# Shaping a nanobody against a plasmid activator protein

The target is the plasmid replication, integration and excision activator from Actinomycetes. The site is a set of strands and neighbouring loops that mixes nonpolar, polar and charged side chains.

Target sequence: MPSYAIDSKRQPMTATGIVEPVFEWEETPDGRRRPSETQARNEATGMPLWQVEVLYTQVVFGRRSTATAMVTVDAEEEPKPRDLSPIGFVALRAEVRVNKAGGITEYWNAESVLLPSSSSKPAGAGNPNDKAAA

Starting nanobody: QVQLQESGGGLVQAGGSLRLSCAASGSTDSIAAAGWYRQAPGKEREQVAGINNLGRTRYADSVKGRFTISRDNDTVYLQMNSLKPEDTAVYYCAALFPSDDDELGLALYWGQGTQVTVSS

Here is the predicted structure of the unmutated complex.
């Protein structure tokens, strides 16, 4: 399956605030497979795997559309991106495959999340009183 | 010029239920993602729940099992059950819409807020 390095600065993404652990698969006694209660870990780093939900804009045949993706990262603690806000990634990659219906399925991963500095004043950039006036 | 309007807040006794609604107007585009947030006096705003355009949801630990976010076209809902006095806050909805004027292609809008007060 082809995998492509993505320049996170040229592919802006917005976090939705949804972050989910990735669970290991297990085989039931009847031979079926399902997610277990054990969080999967990156074999190389030993750290737990998480999926961070993002939105991004793409242009296909000159038309703009909004896409949703889950970006897999490993981190000792659950990433806490500011929701509905820009988010970046270190070493962002996309794996592309054709699904059974003939469409495109994309699997996104990165080494880590790039969050704004915690010492910044994040409340000012989305203050409901400043931005909610219509 | 998108506008979001919350409704459904009010006064309720502990253990009661409320359903908040957030109606979007001024756009022909679908909501790309939305969330419910709350802010109690003297505290910072916190996310309560979020939902994306595929229907995936996320909840703050303090409300899991009690609150349910959902959406129907241009309206976002928050069903709040088993309410506690600590749920007292102004509740805001926020939503992302496609925008040609934003370099991210999405613009964030906030509602004006609706008061929820839970008495013991």
């Amino acid at each position: 399956m082809p995998s492509y390095a993505i320049d996170s600065k040229r592919q802006p993404m917005t976090a939705t605030g949804i972050v989910e652990p990735v669970f290991e698969w297990e085989e039931t006694p009847d031979g079926r497979r399902r997610p277990s209660e054990t969080q999967a870990r990156n074999e190389a780093t030993g750290m737990p795997l998480w999926q961070v939900e993002v939105l991004y804009t793409q242009v296909v045949f000159g038309r703009r559309s909004t896409a949703t993706a889950m970006v897999t990262v490993d981190a000792e603690e659950e990433p806490k991106p500011r929701d509905l806000s820009p988010i970046g990634f270190v070493a962002l990659r996309a794996e592309v495959r054709v699904n059974k219906a003939g469409g495109i399925t994309e699997y996104w991963n990165a080494e880590s999340v790039l969050l704004p500095s915690s010492s910044s004043k994040p409340a000012g950039a989305g203050n409901p009183n400043d931005k909610a006036a219509a | 010029q998108v506008q979001l309007q919350e409704s459904g807040g009010g006064l309720v006794q502990a253990g009661g239920s409320l359903r908040l609604s957030c109606a979007a107007s001024g756009s022909t585009d679908s909501i790309a993602a939305a969330g419910w947030y709350r802010q109690a006096p003297g505290k910072e705003r916190e996310q309560v729940a979020g939902i994306n355009n595929l229907g995936r949801t996320r909840y703050a630990d303090s409300v899991k099992g009690r609150f349910t976010i959902s959406r129907d076209n241009d309206t976002v809902y928050l069903q709040m059950n088993s309410l506690k006095p600590e749920d007292t806050a102004v509740y805001y909805c926020a939503a992302l819409f496609p925008s040609d004027d934003d370099e991210l292609g999405l613009a964030l809008y906030w509602g004006q807020g609706t008061q929820v007060t839970v008495s013991s």

On the target, L55, T57 and T66 lie in strands, as do the charged E20, E53 and R64, while I18, D83 and L84 lie in loops. The starting nanobody engages the site through its CDR2 and CDR3 loops and some framework residues. Numbering is sequential along each chain and follows no antibody scheme. All structures and binding outcomes here are computed by a model, not measured.

## 1. R56Y

Binder R56, in CDR2, forms salt bridges with target E20 and E53. With tyrosine here, the candidate is predicted to bind more weakly than the starting design. The model cannot place it reliably, but losing the positive charge beside two carboxylates is a likely cause.

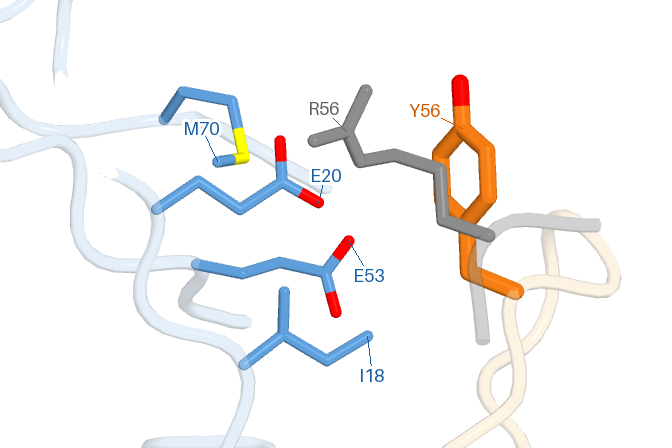
R56Y near target E20 and E53, with the old side chain gray, the new one orange and target residues blue. Dashes in these pictures mark polar contacts in a single prediction; a bond that most other predictions lack is treated as absent in the text.

## 2. A33P

Binder A33, in CDR1, only grazes target L55. Proline is expected to reduce affinity. No dependable structure emerges; one possibility is that proline, which restricts the backbone and lacks an amide hydrogen, distorts this segment.

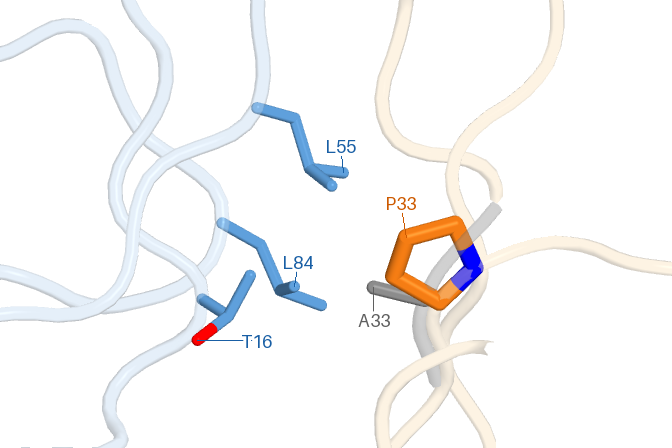
A33P laid onto the earlier design's pose, with target T16, L55 and L84.

## 3. N53Y and L106F

Binder N53, in CDR2, hydrogen-bonds to target T68, and binder L106, in CDR3, rests against target L55. With both changes, the candidate is predicted to bind more tightly and becomes the best design so far.

Y53 lies across target L55, T66, A67 and T68, hydrogen-bonding to the backbone of T66 and T68. F106 reaches target L55, Y56, T57 and T66. The rings probably cover the strands more fully, although neither change can be credited alone.

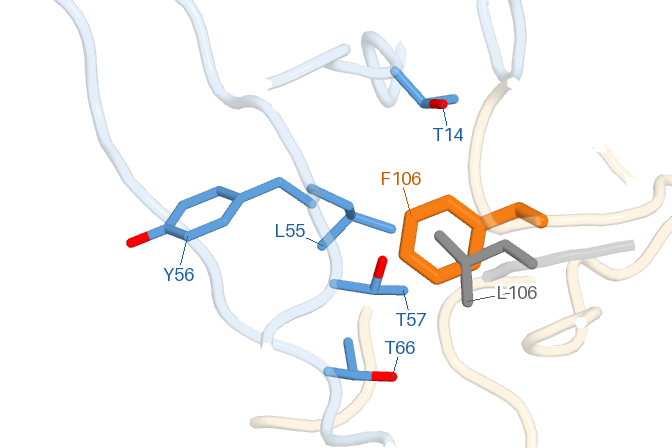
L106F with target L55, Y56, T57 and T66.

## 4. Y53S

Serine replaces the binder's new Y53, which spans target L55 and T66 to T68. The change is expected to reduce affinity. S53 makes no lasting contact and the binder shifts, suggesting that this position needs a side chain large enough to reach the strands.

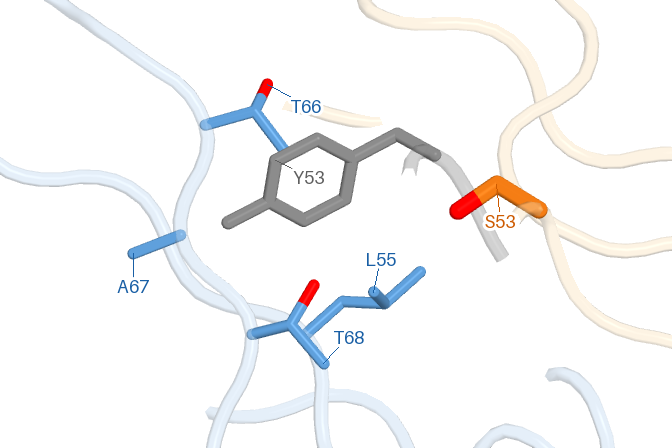
Y53S with target L55, T66, A67 and T68.

## 5. A33I

In the best design so far, binder A33 lightly brushes target L55 and L84. The isoleucine candidate is predicted to bind more weakly. I33 contacts target T16 and L55, but binder N52 loses its hydrogen bond to target E53. Taken with the proline result, this suggests that a small, unconstraining residue fits best.

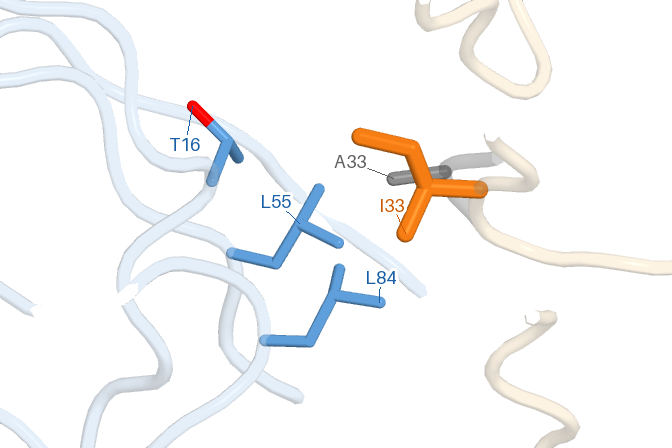
A33I with target T16, L55 and L84.

## 6. L96I

Binder L96, in CDR3, sits against target L84. Its isomer isoleucine is predicted to bind far more weakly. There is no trustworthy pose to explain so large an effect, though branching next to the backbone may disturb the base of the loop.

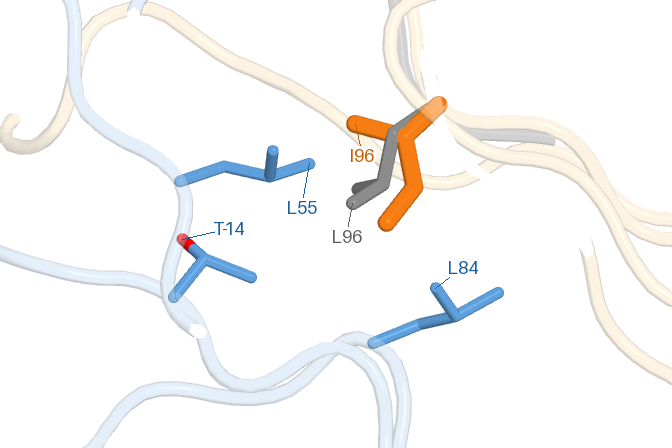
L96I laid onto the earlier design's pose, with target T14, L55 and L84.

## 7. R58D

Binder R58, in CDR2, lies along target G17 and I18 and hydrogen-bonds to the G17 backbone. Aspartate is expected to reduce affinity. D58 keeps only the I18 contact, and binder F106 loses touch with target T57. The short acid probably lacks the reach and hydrogen-bond donors that this target loop accepts.

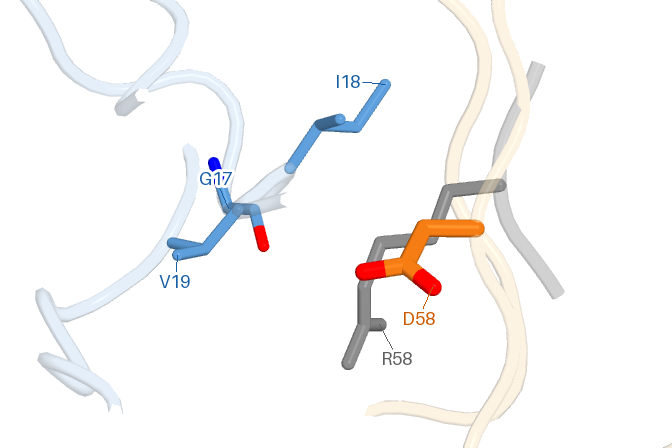
R58D with target G17, I18 and V19.

## 8. P98L

Binder P98, in CDR3, touches target R64. Leucine is expected to enhance affinity, and the change is carried forward. L98 retains R64 and adds target T57 and S65. Its longer nonpolar side chain plausibly covers more surface, and releasing proline's backbone constraint may also help.

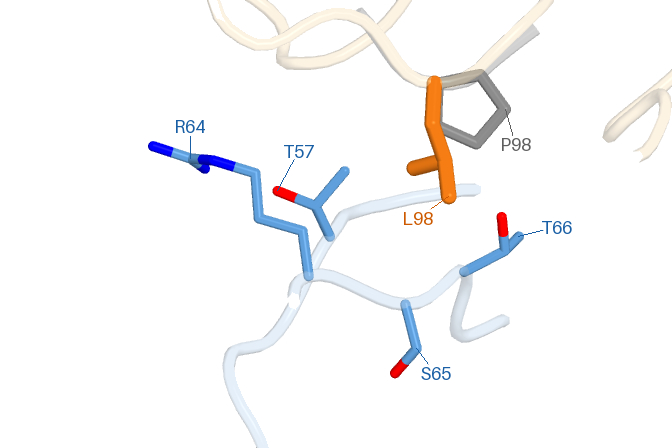
P98L with target T57, R64 and S65.

## 9. N52L

Binder N52, in CDR2, hydrogen-bonds to target E53. The leucine candidate is predicted to bind more tightly and becomes the best design so far.

L52 trades that bond for packing against target T16 and L55, and the binder repositions. Binder D101 gains a salt bridge to target K131, and binder R58 bonds to the target T16 backbone, while binder Y37 and L96 lose contact with target L84. The benefit may come from nonpolar burial, the new pose or both.

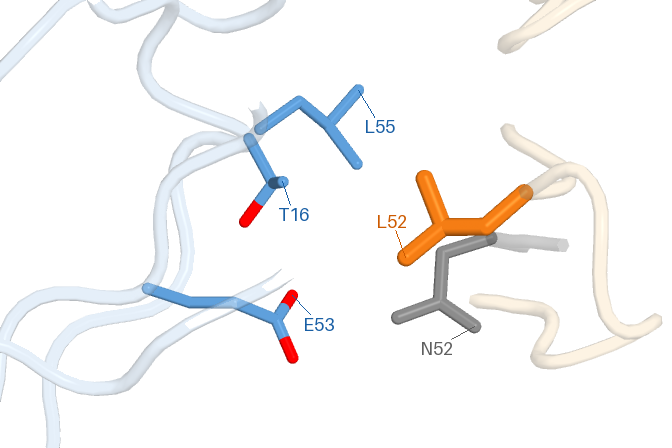
N52L with target T16, E53 and L55.

## 10. Y53F

Binder Y53 now covers target L55, T66 and A67 and bonds to the backbone of T66 and T68. Phenylalanine is predicted to bind about as tightly, so tyrosine stays. F53 preserves the packing without the hydrogen bonds. Compared with serine, it points to the ring as the useful part.

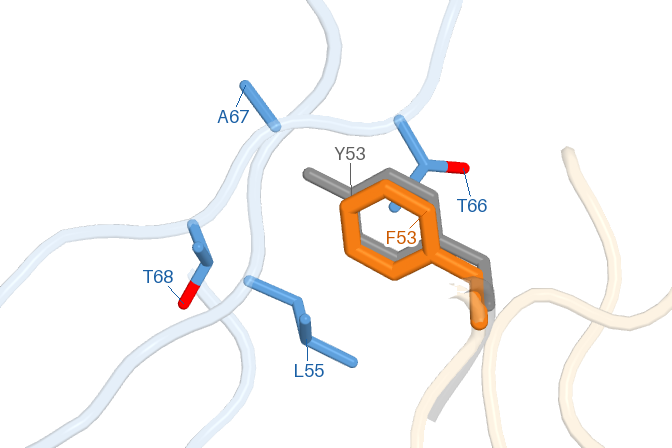
Y53F with target L55, T66, A67 and T68.

## 11. L98D

In the current pose, binder L98 leans on target R64. Aspartate is expected to reduce affinity. D98 forms a salt bridge with R64, but the binder S99 backbone loses its bond to that arginine, and binder A32 and Y53 also lose contacts. An exposed ion pair may not repay these losses and the cost of shedding water.

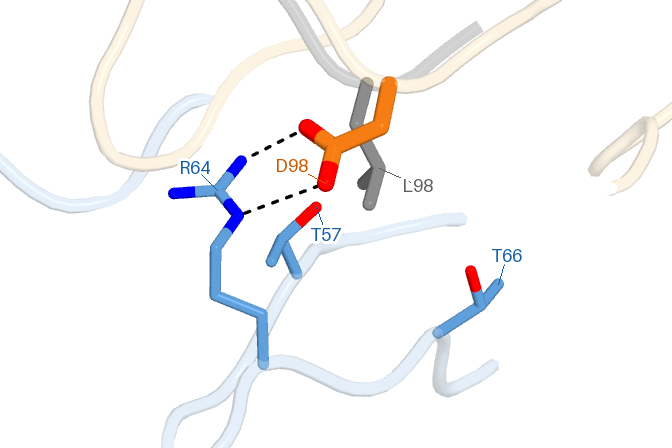
L98D with target T57, R64 and T66.

## 12. L54T and L104T

Binder L54, in CDR2, has no stable target contact. Binder L104, in CDR3, touches target P12 and T57, and its backbone bonds to T57. Together the threonines leave predicted affinity about the same, and neither is kept.

The pose moves, with T54 skimming target T68 and T104 meeting target P86. Binder D100 gains a salt bridge to target R64, while binder F106 loses its backbone bond to target A134. Such gains and losses may cancel.

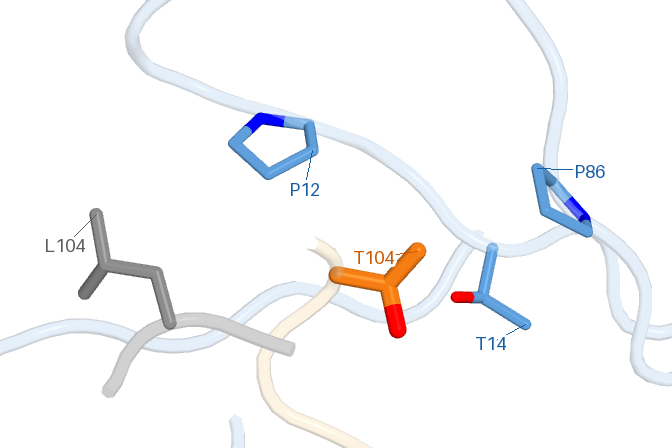
L104T with target P12, T14 and P86, the old binder laid onto the new pose.

## 13. D29E

Binder D29, in CDR1, forms a salt bridge with target R64. Glutamate is expected to leave affinity essentially unchanged, and aspartate remains. E29 makes only glancing contact with R64, which suggests that this bridge contributes little.

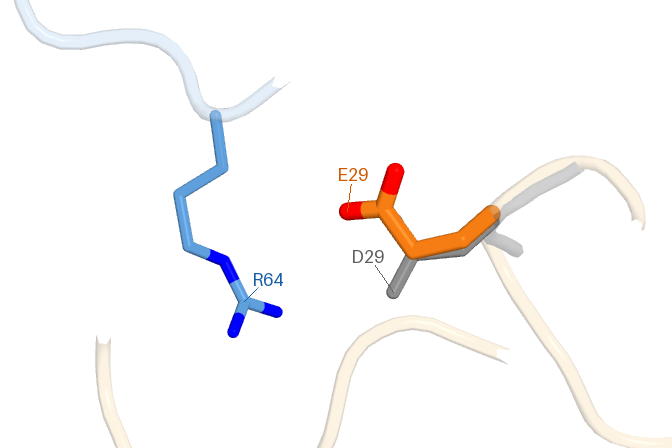
D29E with target R64.

## 14. F106Y

Binder F106 nestles against target L55, Y56, T66 and A134, pairing its backbone with that of A134. The tyrosine candidate is predicted to bind more weakly.

Y106 hydrogen-bonds to target T57, T66 and the Y56 backbone, but packs only against Y56. Binder L108 also loses its backbone bond to target A132. Accommodating the hydroxyl seems to pull the ring from a better nonpolar fit.

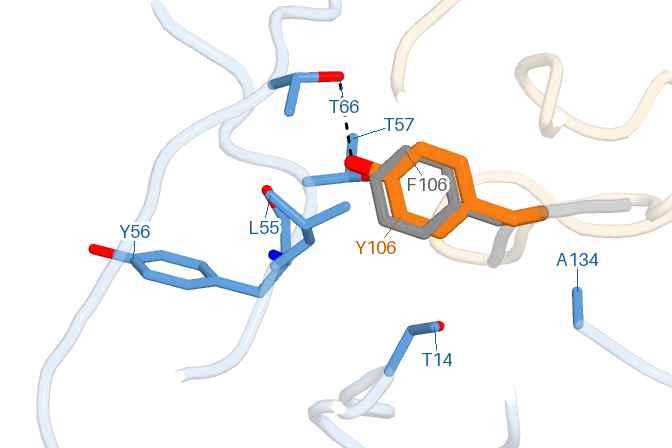
F106Y with target L55, Y56, T57, T66 and A134.

## 15. R58L

Binder R58 now bonds to the target T16 backbone while lying along G17 and I18. Leucine is expected to reduce affinity. Like aspartate, it retains only I18. Since both an acid and a nonpolar residue fall short, arginine's length and ability to donate hydrogen bonds probably matter.

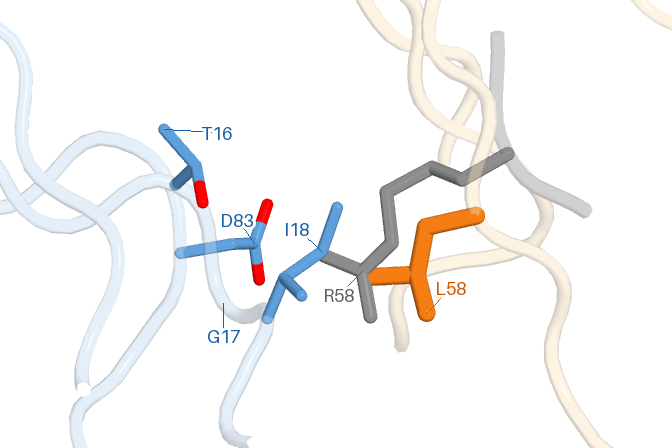
R58L with target T16, G17 and I18.

## 16. E103L

Binder E103, in CDR3, rests on target V59. The leucine candidate is predicted to bind about equally well and is not adopted. L103 instead contacts target R64 and bonds to it through its backbone, apparently an even exchange.

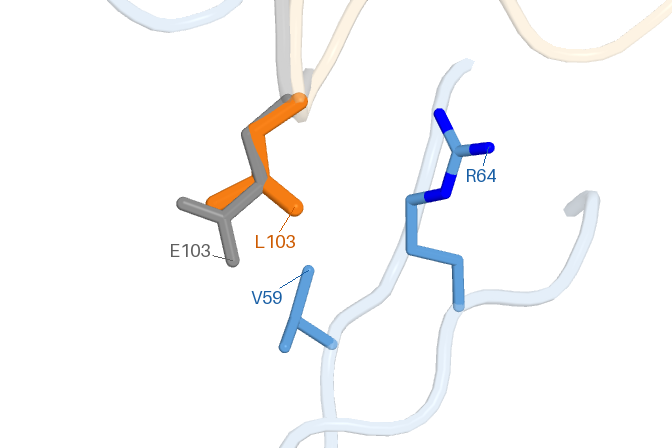
E103L with target V59 and R64.

## The resulting design

The overall best is candidate 9, carrying N52L, N53Y, P98L and L106F. It is predicted to bind far more tightly than the start, with moderate confidence in its modelled interface.

Final sequence: QVQLQESGGGLVQAGGSLRLSCAASGSTDSIAAAGWYRQAPGKEREQVAGILYLGRTRYADSVKGRFTISRDNDTVYLQMNSLKPEDTAVYYCAALFLSDDDELGFALYWGQGTQVTVSS

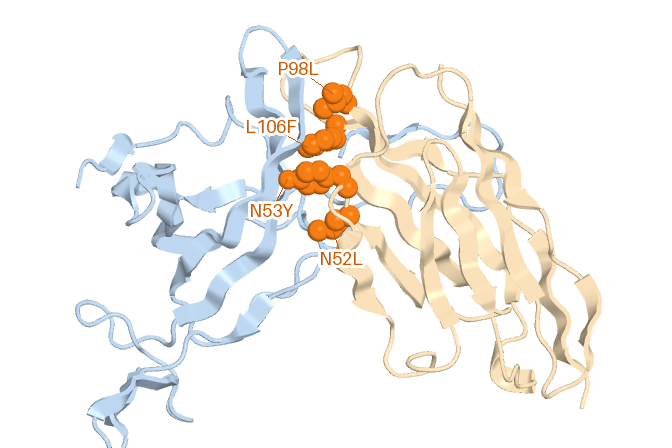
The final complex, with the target pale blue, the binder pale orange and side chains that differ from the start as orange spheres.

## What this target wants

The predictions favor nonpolar coverage of the strands around target L55 and T66. On the binder, that means leucine at 52, an aromatic ring at 53 and phenylalanine rather than tyrosine at 106, with leucine at 98 against target R64. Around this patch, they favor arginine at binder 56, facing target E53, and at binder 58, reaching the target backbone near T16 and G17. Binder positions 29 and 103, and 54 and 104 together, tolerate the changes tried.

The predictions argue against replacing those arginines, shrinking binder 53 to serine, putting proline or isoleucine in place of A33, and especially swapping L96 for isoleucine. They also disfavor polar additions at binder 98 and 106, where a new salt bridge or hydrogen bond comes at the expense of existing packing and backbone bonds.